# Designing a nanobody against a Chloroflexota addiction module protein

The target is an addiction module protein from Chloroflexota, or possibly one domain of it.

Target sequence: MDQWLEKFWGEVLSRDPQRILAAMDSLEDDQEREAIIAHLRRMATEEGWAEPQRISAESALTALGIDS

Starting nanobody, numbered sequentially like the target: QVQLVESGGGSVQAGGSLRLSCAASGSTFSIDAMGWFRQAPGKEREGVAALNTGGGSTYYADSVKGRFTVSLDNAKNTVYLQMNSLKPEDTALYYCAAVLGSFSDYLNPKYYIYWGQGTQVTVSA

The two are predicted to dock like this:
């Protein structure tokens, strides 16, 4: 029962800037942070992602100060 | 960083078979799961088959159970998808994806942070 990843993504996709920033700040590895940002860009821009996921990914990128 | 390259896609008639391959490179020791996802035009990306790289557990969408088999060659860091008894509704762009970290919903694409560019599978009636 390891739900860390599910909890982490719940915060990042919460559409709440404070929860998004806190979750991203909890990451210790810059490579991991960049991979997660790349995935957020993927969800926001590529076809095949549900509209709620796209909107949540866009919200996360905006909170991080990143163009989507 | 992890890079994924899919291969093995193509066109077949209904009832046929294809085997997809996904080679992982880069920092692959950290990968905890790998999976296959597919996207038909105008549809959402959906999980097809996945496996846990540590314990070898496999997971399948109901629509492919009994027809598709996912497997891992640890020595080559390569995951395969054997697709048998193919149907026209299996037509899609097939992606390989990988994730670092443990979770319970192995067929949910939002948890996979590394993705290949996809390989097309077309099944004609």
């Amino acid at each position: 029962m390891d739900q860390w990843l599910e909890k982490f993504w719940g915060e990042v996709l919460s559409r709440d800037p404070q929860r998004i920033l806190a979750a991203m700040d909890s990451l210790e590895d810059d490579q991991e942070r960049e991979a997660i940002i790349a995935h957020l860009r993927r969800m926001a821009t590529e076809e095949g992602w549900a509209e709620p996921q796209r909107i949540s990914a866009e919200s996360a990128l905006t909170a991080l100060g990143i163009d989507s | 960083q992890v890079q994924l390259v899919e291969s093995g896609g193509g066109s077949v008639q209904a009832g046929g078979s294809l085997r997809l391959s996904c080679a992982a490179s880069g920092s692959t020791f950290s990968i905890d799961a790998m999976g296959w996802f597919r996207q038909a035009p105008g549809k959402e990306r959906e999980g097809v088959a996945a496996l846990n790289t540590g314990g070898g557990s496999t997971y399948y969408a109901d629509s492919v159970k009994g027809r598709f088999t996912v497997s891992l060659d640890n020595a080559k860091n390569t995951v395969y998808l054997q697709m048998n008894s193919l149907k026209p509704e299996d037509t899609a762009l097939y992606y390989c994806a990988a994730v670092l970290g443990s979770f319970s919903d192995y067929l949910n694409p939002k948890y996979y942070i590394y993705w290949g560019q996809g390989t097309q599978v077309t099944v004609s009636a």

All structures and binding effects described here were predicted by computation, and none was measured.

## Ser102Ala and Ser104Ala

With Ser102Ala and Ser104Ala in the nanobody's CDR3 loop, predicted binding was much weaker. In the starting design, the first template, Ser102 rested against the target's Asp2, while Ser104 hydrogen-bonded to the target's Glu6 through both backbone and side chain. Alanine has no hydroxyl to offer this acidic patch, which may explain why no reliable binding arrangement emerged.

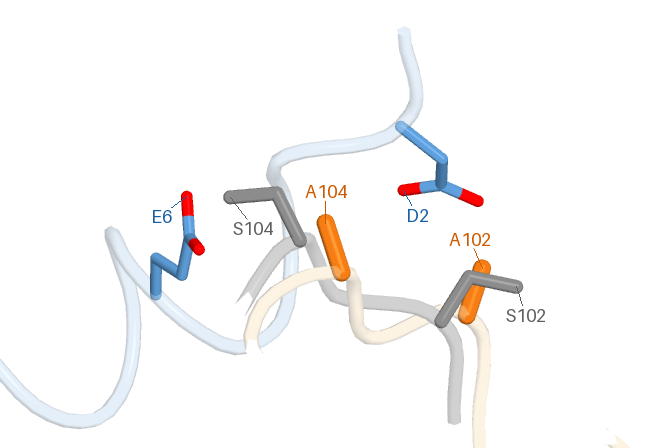
Ser102Ala and Ser104Ala overlaid on the template pose near target Asp2 and Glu6, with old side chains in gray, new ones in orange and target residues in blue. Only one of the repeated predictions is pictured each time, with dashes for its possible hydrogen bonds; the discussion ignores those that don't recur across predictions.

## Ser102Trp

Ser102Trp alone made predicted affinity fall sharply. The nanobody could no longer be placed with confidence, perhaps because a large indole ring did not fit where serine had met the target's Asp2.

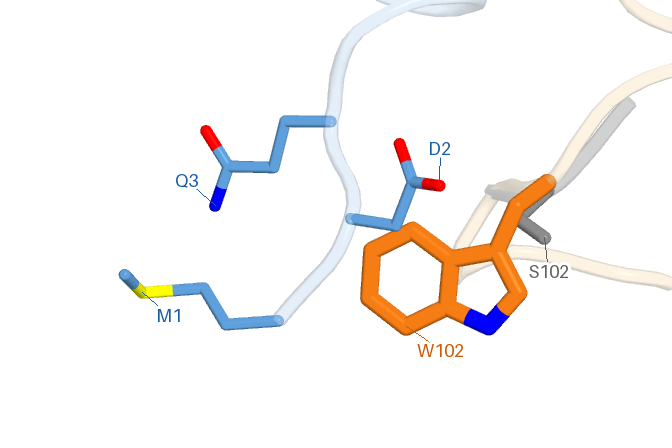
Ser102Trp overlaid on the template pose near target Met1, Asp2 and Gln3.

## Tyr112His and Ile113Pro

The design carrying Tyr112His and Ile113Pro in CDR3 was expected to be a far weaker binder. Tyr112 had made a backbone hydrogen bond to the target's His39. Ile113 had made one to Arg42 and nestled against the target's Trp9, Ile36 and His39. Proline restricts the backbone and lacks an amide hydrogen, so it may have distorted this stretch, but the new pose was too uncertain to tell.

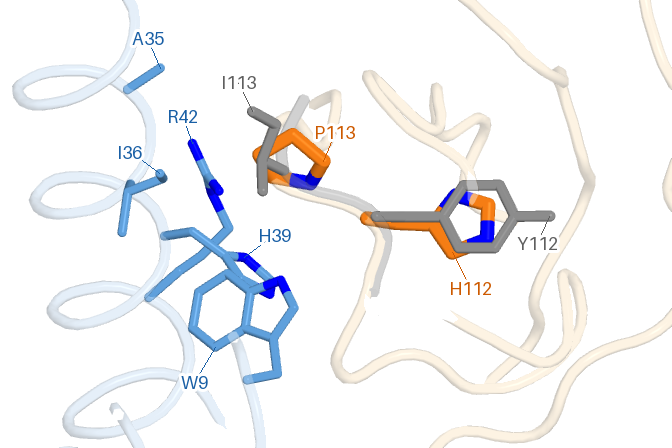
Tyr112His and Ile113Pro overlaid on the template pose near target Trp9, Ile36, His39 and Arg42.

## Gly101Ser and Tyr111Asp

Combining Gly101Ser and Tyr111Asp in CDR3 greatly weakened predicted binding. Gly101 had only grazed the target's Leu5, but Tyr111 had lain across Leu5, Glu6 and Trp9 on the target's first helix. Aspartate swaps that broad ring for a negative charge near a glutamate, a plausible reason why the model settled on no clear pose.

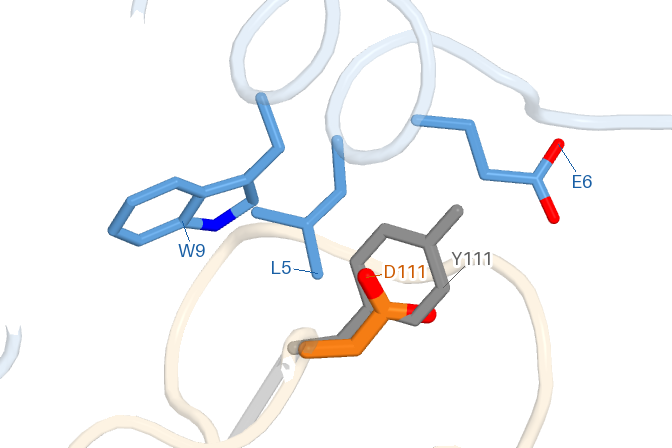
Tyr111Asp overlaid on the template pose near target Leu5, Glu6 and Trp9.

## Ser104Leu and Tyr111Pro

Predicted affinity dropped steeply with Ser104Leu and Tyr111Pro. Both original residues had touched the target's Glu6. Leucine cannot make a side-chain hydrogen bond, and proline covers much less surface than tyrosine, so either could account for the lack of a dependable pose.

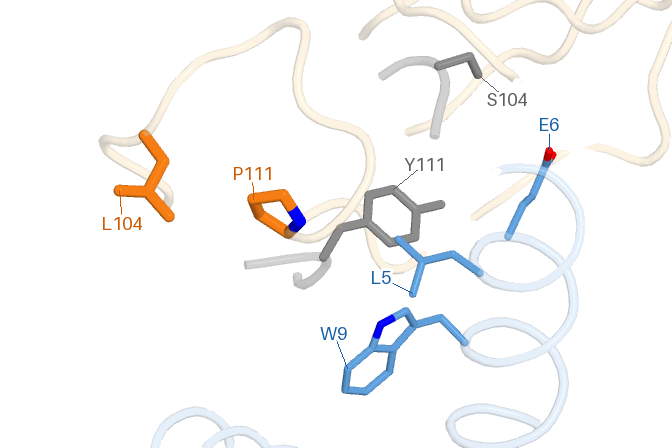
Ser104Leu and Tyr111Pro with target Leu5, Glu6 and Trp9.

## Ser102Thr and Tyr114Phe

Ser102Thr with Tyr114Phe gave a much weaker predicted binder. These CDR3 mutations were modest, adding a methyl group beside the target's Asp2 and removing a hydroxyl from the ring against its Ala35. The pose still became unreliable, and the old contacts do not explain why.

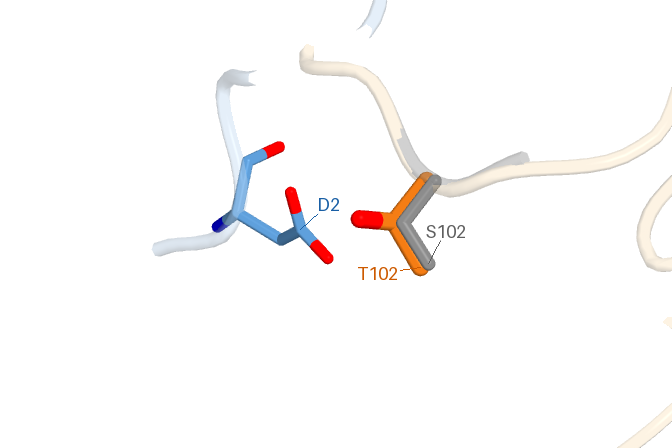
Ser102Thr overlaid on the template pose near target Asp2.

## Gly101Tyr and Tyr111Phe

When Gly101Tyr was paired with Tyr111Phe, predicted binding was again far weaker. Phenylalanine preserved the ring that had covered the target's Leu5, Glu6 and Trp9, yet no convincing complex formed. Losing the hydroxyl may have mattered, or the loop may need glycine's small size and flexibility at 101.

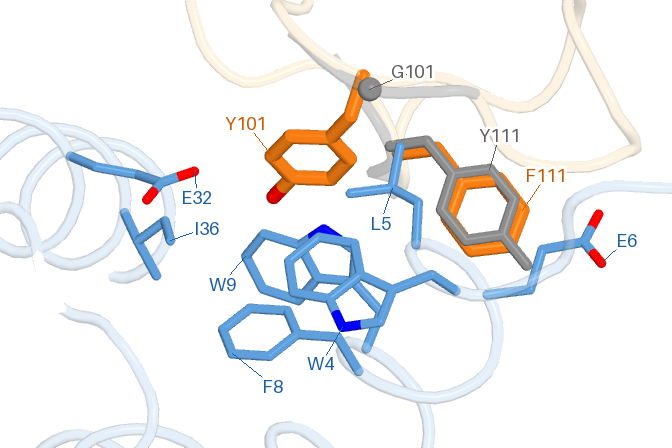
Gly101Tyr and Tyr111Phe overlaid on the template pose near target Trp4, Leu5, Trp9 and Ile36.

## Ile113Asn

On its own, Ile113Asn caused a large fall in predicted affinity. Isoleucine had sat among the target's Trp9, Ile36 and His39, and its replacement left the pose uncertain. A polar amide probably suits this largely hydrophobic surface poorly.

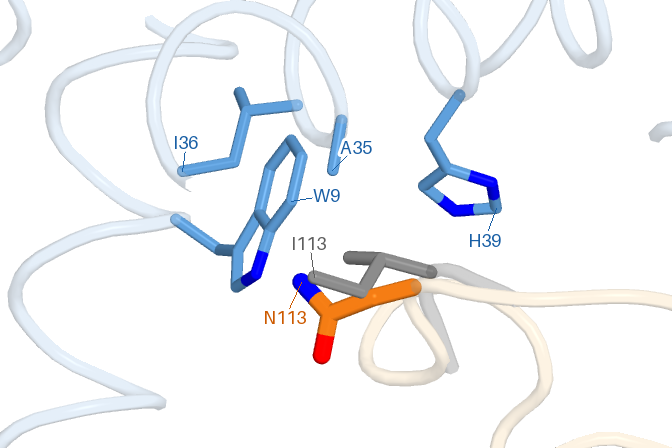
Ile113Asn overlaid on the template pose near target Trp9, Ala35, Ile36 and His39.

## Phe103Ile

Phe103Ile, in CDR3, left predicted binding essentially unchanged. Phenylalanine had touched the target's Leu5 and Glu6, whereas isoleucine kept only Leu5, suggesting that the ring's contact with Glu6 added little. The starting design remained the template.

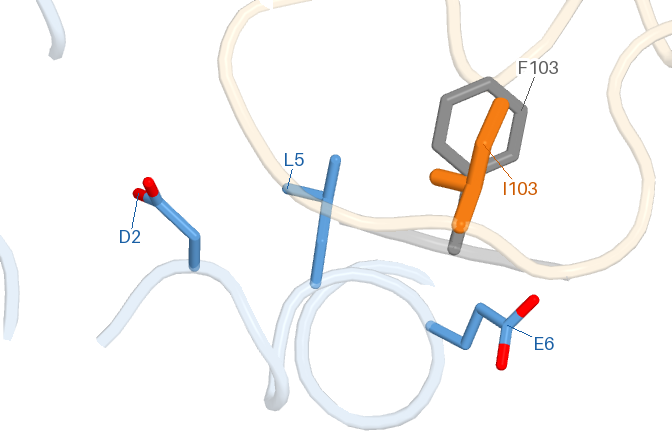
Phe103Ile with target Asp2, Leu5 and Glu6.

## Gly101Ser and Tyr111Thr

Gly101Ser together with Tyr111Thr was expected to bind much more weakly. Threonine is probably too short to span the target's Leu5, Glu6 and Trp9, and no trustworthy pose appeared. Here too, the loss of Gly101 could have been responsible.

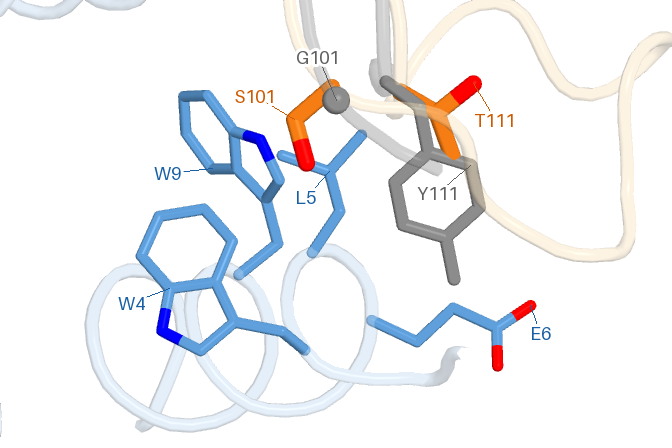
Gly101Ser and Tyr111Thr overlaid on the template pose near target Trp4, Leu5, Glu6 and Trp9.

## Ser102Thr and Ser104Tyr

Predicted binding was weaker with Ser102Thr and Ser104Tyr. Both new residues retain a hydroxyl, but the model could not confidently position them against the target's Asp2 and Glu6. Serine's compactness may matter as much as its ability to hydrogen-bond.

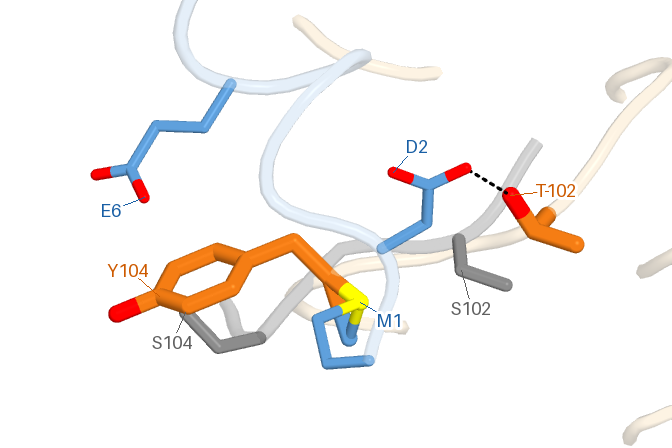
Ser102Thr and Ser104Tyr with target Met1, Asp2 and Glu6.

## Lys110Met and Ile113Val

With Lys110Met and Ile113Val in CDR3, predicted affinity rose. Met110 kept lysine's backbone hydrogen bond to the target's His39 and added contact with its Leu13. Val113 still touched His39 but gave up the target's Trp9, Ile36 and Arg42. An uncharged chain against Leu13 is a plausible source of the gain, although neither mutation was tried alone. This design became the template.

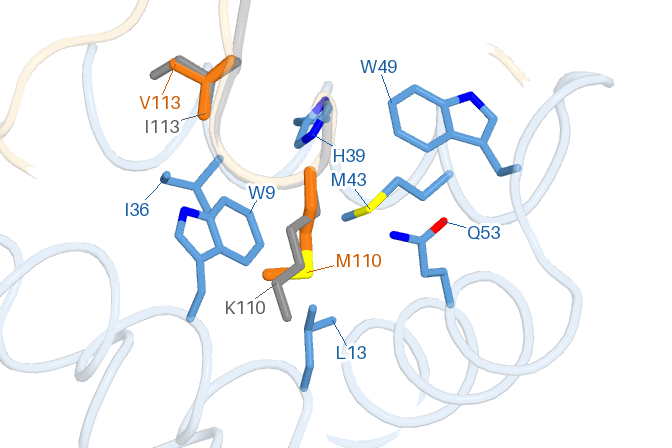
Lys110Met and Ile113Val with target Trp9, Leu13, Ile36 and His39.

## Tyr111Ile and Val113Met

Adding Tyr111Ile and Val113Met produced a far weaker predicted binder, whose placement was unclear. Both residues are hydrophobic, so shape may have been the problem. Branched isoleucine replaced the flat ring on the target's Leu5, Glu6 and Trp9, and long, flexible methionine replaced the compact valine at its His39.

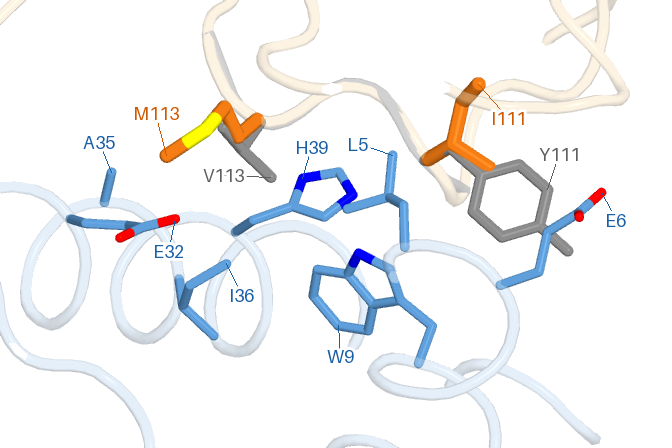
Tyr111Ile and Val113Met overlaid on the template pose near target Leu5, Glu6, Trp9 and His39.

## Phe103His

Predicted affinity held about steady after Phe103His. Like isoleucine before it, histidine kept the target's Leu5 and let go of Glu6. The position seemed to tolerate quite different chemistries, and the template stayed as it was.

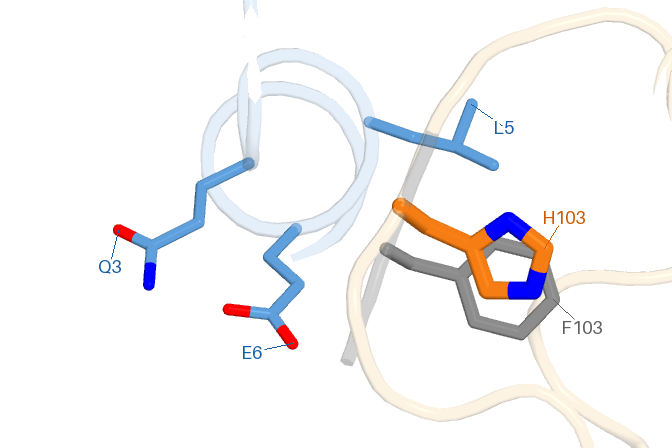
Phe103His with target Gln3, Leu5 and Glu6.

## Leu100Phe

Leu100Phe, in CDR3, was expected to be a stronger binder. Leucine had merely brushed the target's Leu5, while phenylalanine reached its Trp4, Glu32, Ala35 and Ile36, apparently filling unused space between two helices. New hydrogen bonds also linked the nanobody's Ser102 backbone to that of target Leu5, and its framework Arg45 to the backbone of target Glu47. The mutation joined the template.

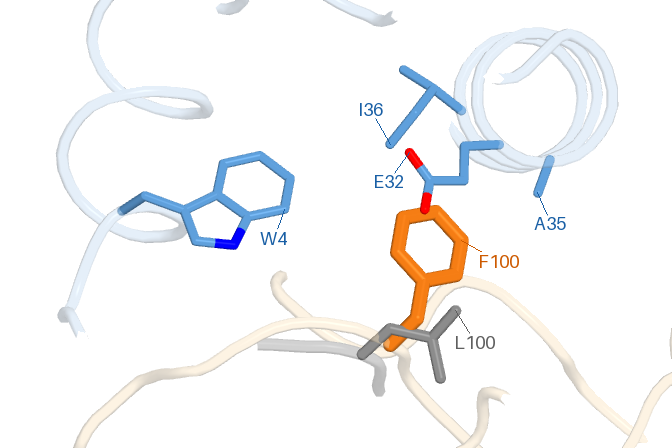
Leu100Phe with target Trp4, Glu32, Ala35 and Ile36.

## Ser30Arg and Met110Gln

Ser30Arg in CDR1 and Met110Gln in CDR3 together made predicted binding stronger. Ser30 had no lasting contact, but arginine formed salt bridges with the target's Asp29 and Glu32. Gln110 retained methionine's contacts with target Leu13 and His39, and its amide added a hydrogen bond to target Gln53. These gains seemed to outweigh the nanobody's Phe100 slipping away from target Ala35 and Ile36. Their separate contributions were unknown, and both were carried forward.

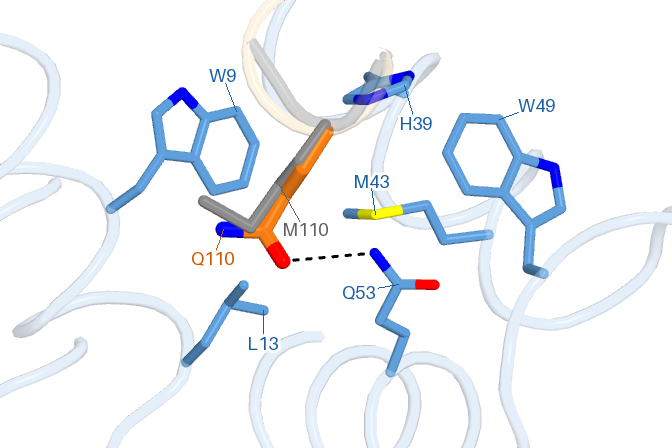
Met110Gln with target Leu13, His39 and Gln53.

## Pro109Ile and Tyr111Leu

Predicted affinity fell a long way with Pro109Ile and Tyr111Leu in CDR3. Ile109 still met the target's Trp49, and Leu111 still met its Leu5, Glu6 and Trp9. The nanobody lost the hydrogen bond from Gln110 to target Gln53, but gained one from the Asp105 backbone to target Glu6, and its Arg45 moved away from the like-charged target Arg42. These shifts hardly explain so large a drop. Proline's rigidity or tyrosine's flat face may have been missed.

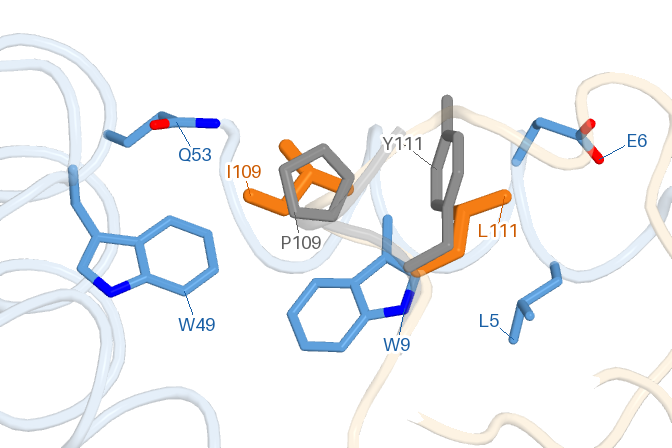
Pro109Ile and Tyr111Leu with target Leu5, Glu6, Trp9, Trp49 and Gln53.

## Ser102Trp on the updated template

Tried in this new background, Ser102Trp gave weaker predicted binding. Serine now touched the target's Met1 and hydrogen-bonded to the backbones of its Asp2 and Leu5, whereas tryptophan only skimmed the target's first five residues. Hydrogen bonds from the nanobody's Gln1 to target Glu34 and from its Arg45 to target Glu47 also disappeared, suggesting that the bulky ring shifted the wider interface.

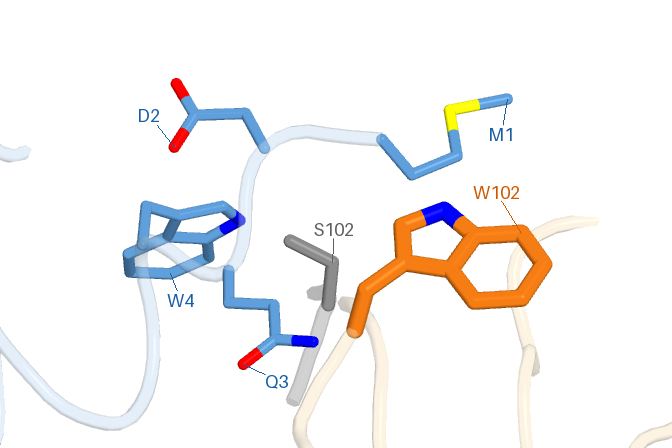
Ser102Trp with target Met1, Asp2, Gln3 and Trp4.

## The resulting nanobody

The best design overall carried Ser30Arg, Leu100Phe, Lys110Gln and Ile113Val. It was expected to be a much stronger binder than the starting nanobody, and its interface was modelled with confidence.

Final sequence: QVQLVESGGGSVQAGGSLRLSCAASGSTFRIDAMGWFRQAPGKEREGVAALNTGGGSTYYADSVKGRFTVSLDNAKNTVYLQMNSLKPEDTALYYCAAVFGSFSDYLNPQYYVYWGQGTQVTVSA

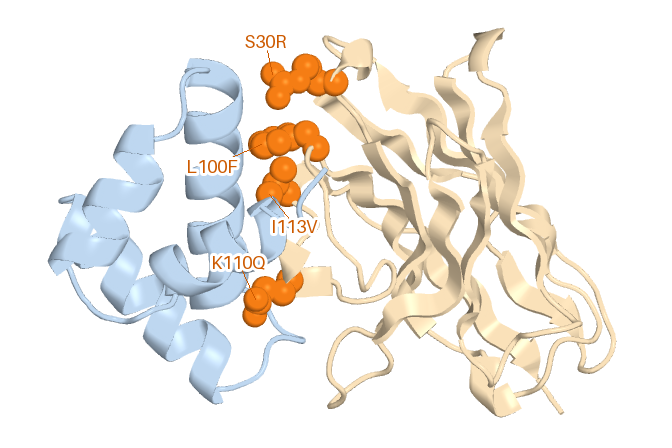
The final complex, with the target in pale blue, the nanobody in pale orange and side chains that differ from the start as orange spheres.

## What this target wants from a binder

CDR3 carried most of the modelled interface. Against the target's N-terminal region, the predictions favor small, hydrogen-bonding serines at nanobody positions 102 and 104, with glycine at 101 and tyrosine at 111. Every design that replaced one of these was predicted to bind more weakly, though only position 102 was changed alone. Position 103 accepted isoleucine or histidine without gain.

Elsewhere, the predictions favor phenylalanine at 100 near target Glu32, and a compact hydrophobic residue at 113 against target His39. In combined mutations, they also favored a long, uncharged side chain at 110, where glutamine reached both target Leu13 and Gln53, and arginine at 30 facing target Asp29 and Glu32.

The nanobody's Pro109, Tyr112 and Tyr114 look worth keeping, although each was replaced only as part of a pair. Its framework residues Gln39, Glu44, Arg45 and Trp115, never mutated, held the target's loop from Glu46 to Ala50. The clearest things to avoid, according to the predictions, are a bulky residue such as tryptophan at 102 and a polar one such as asparagine at 113.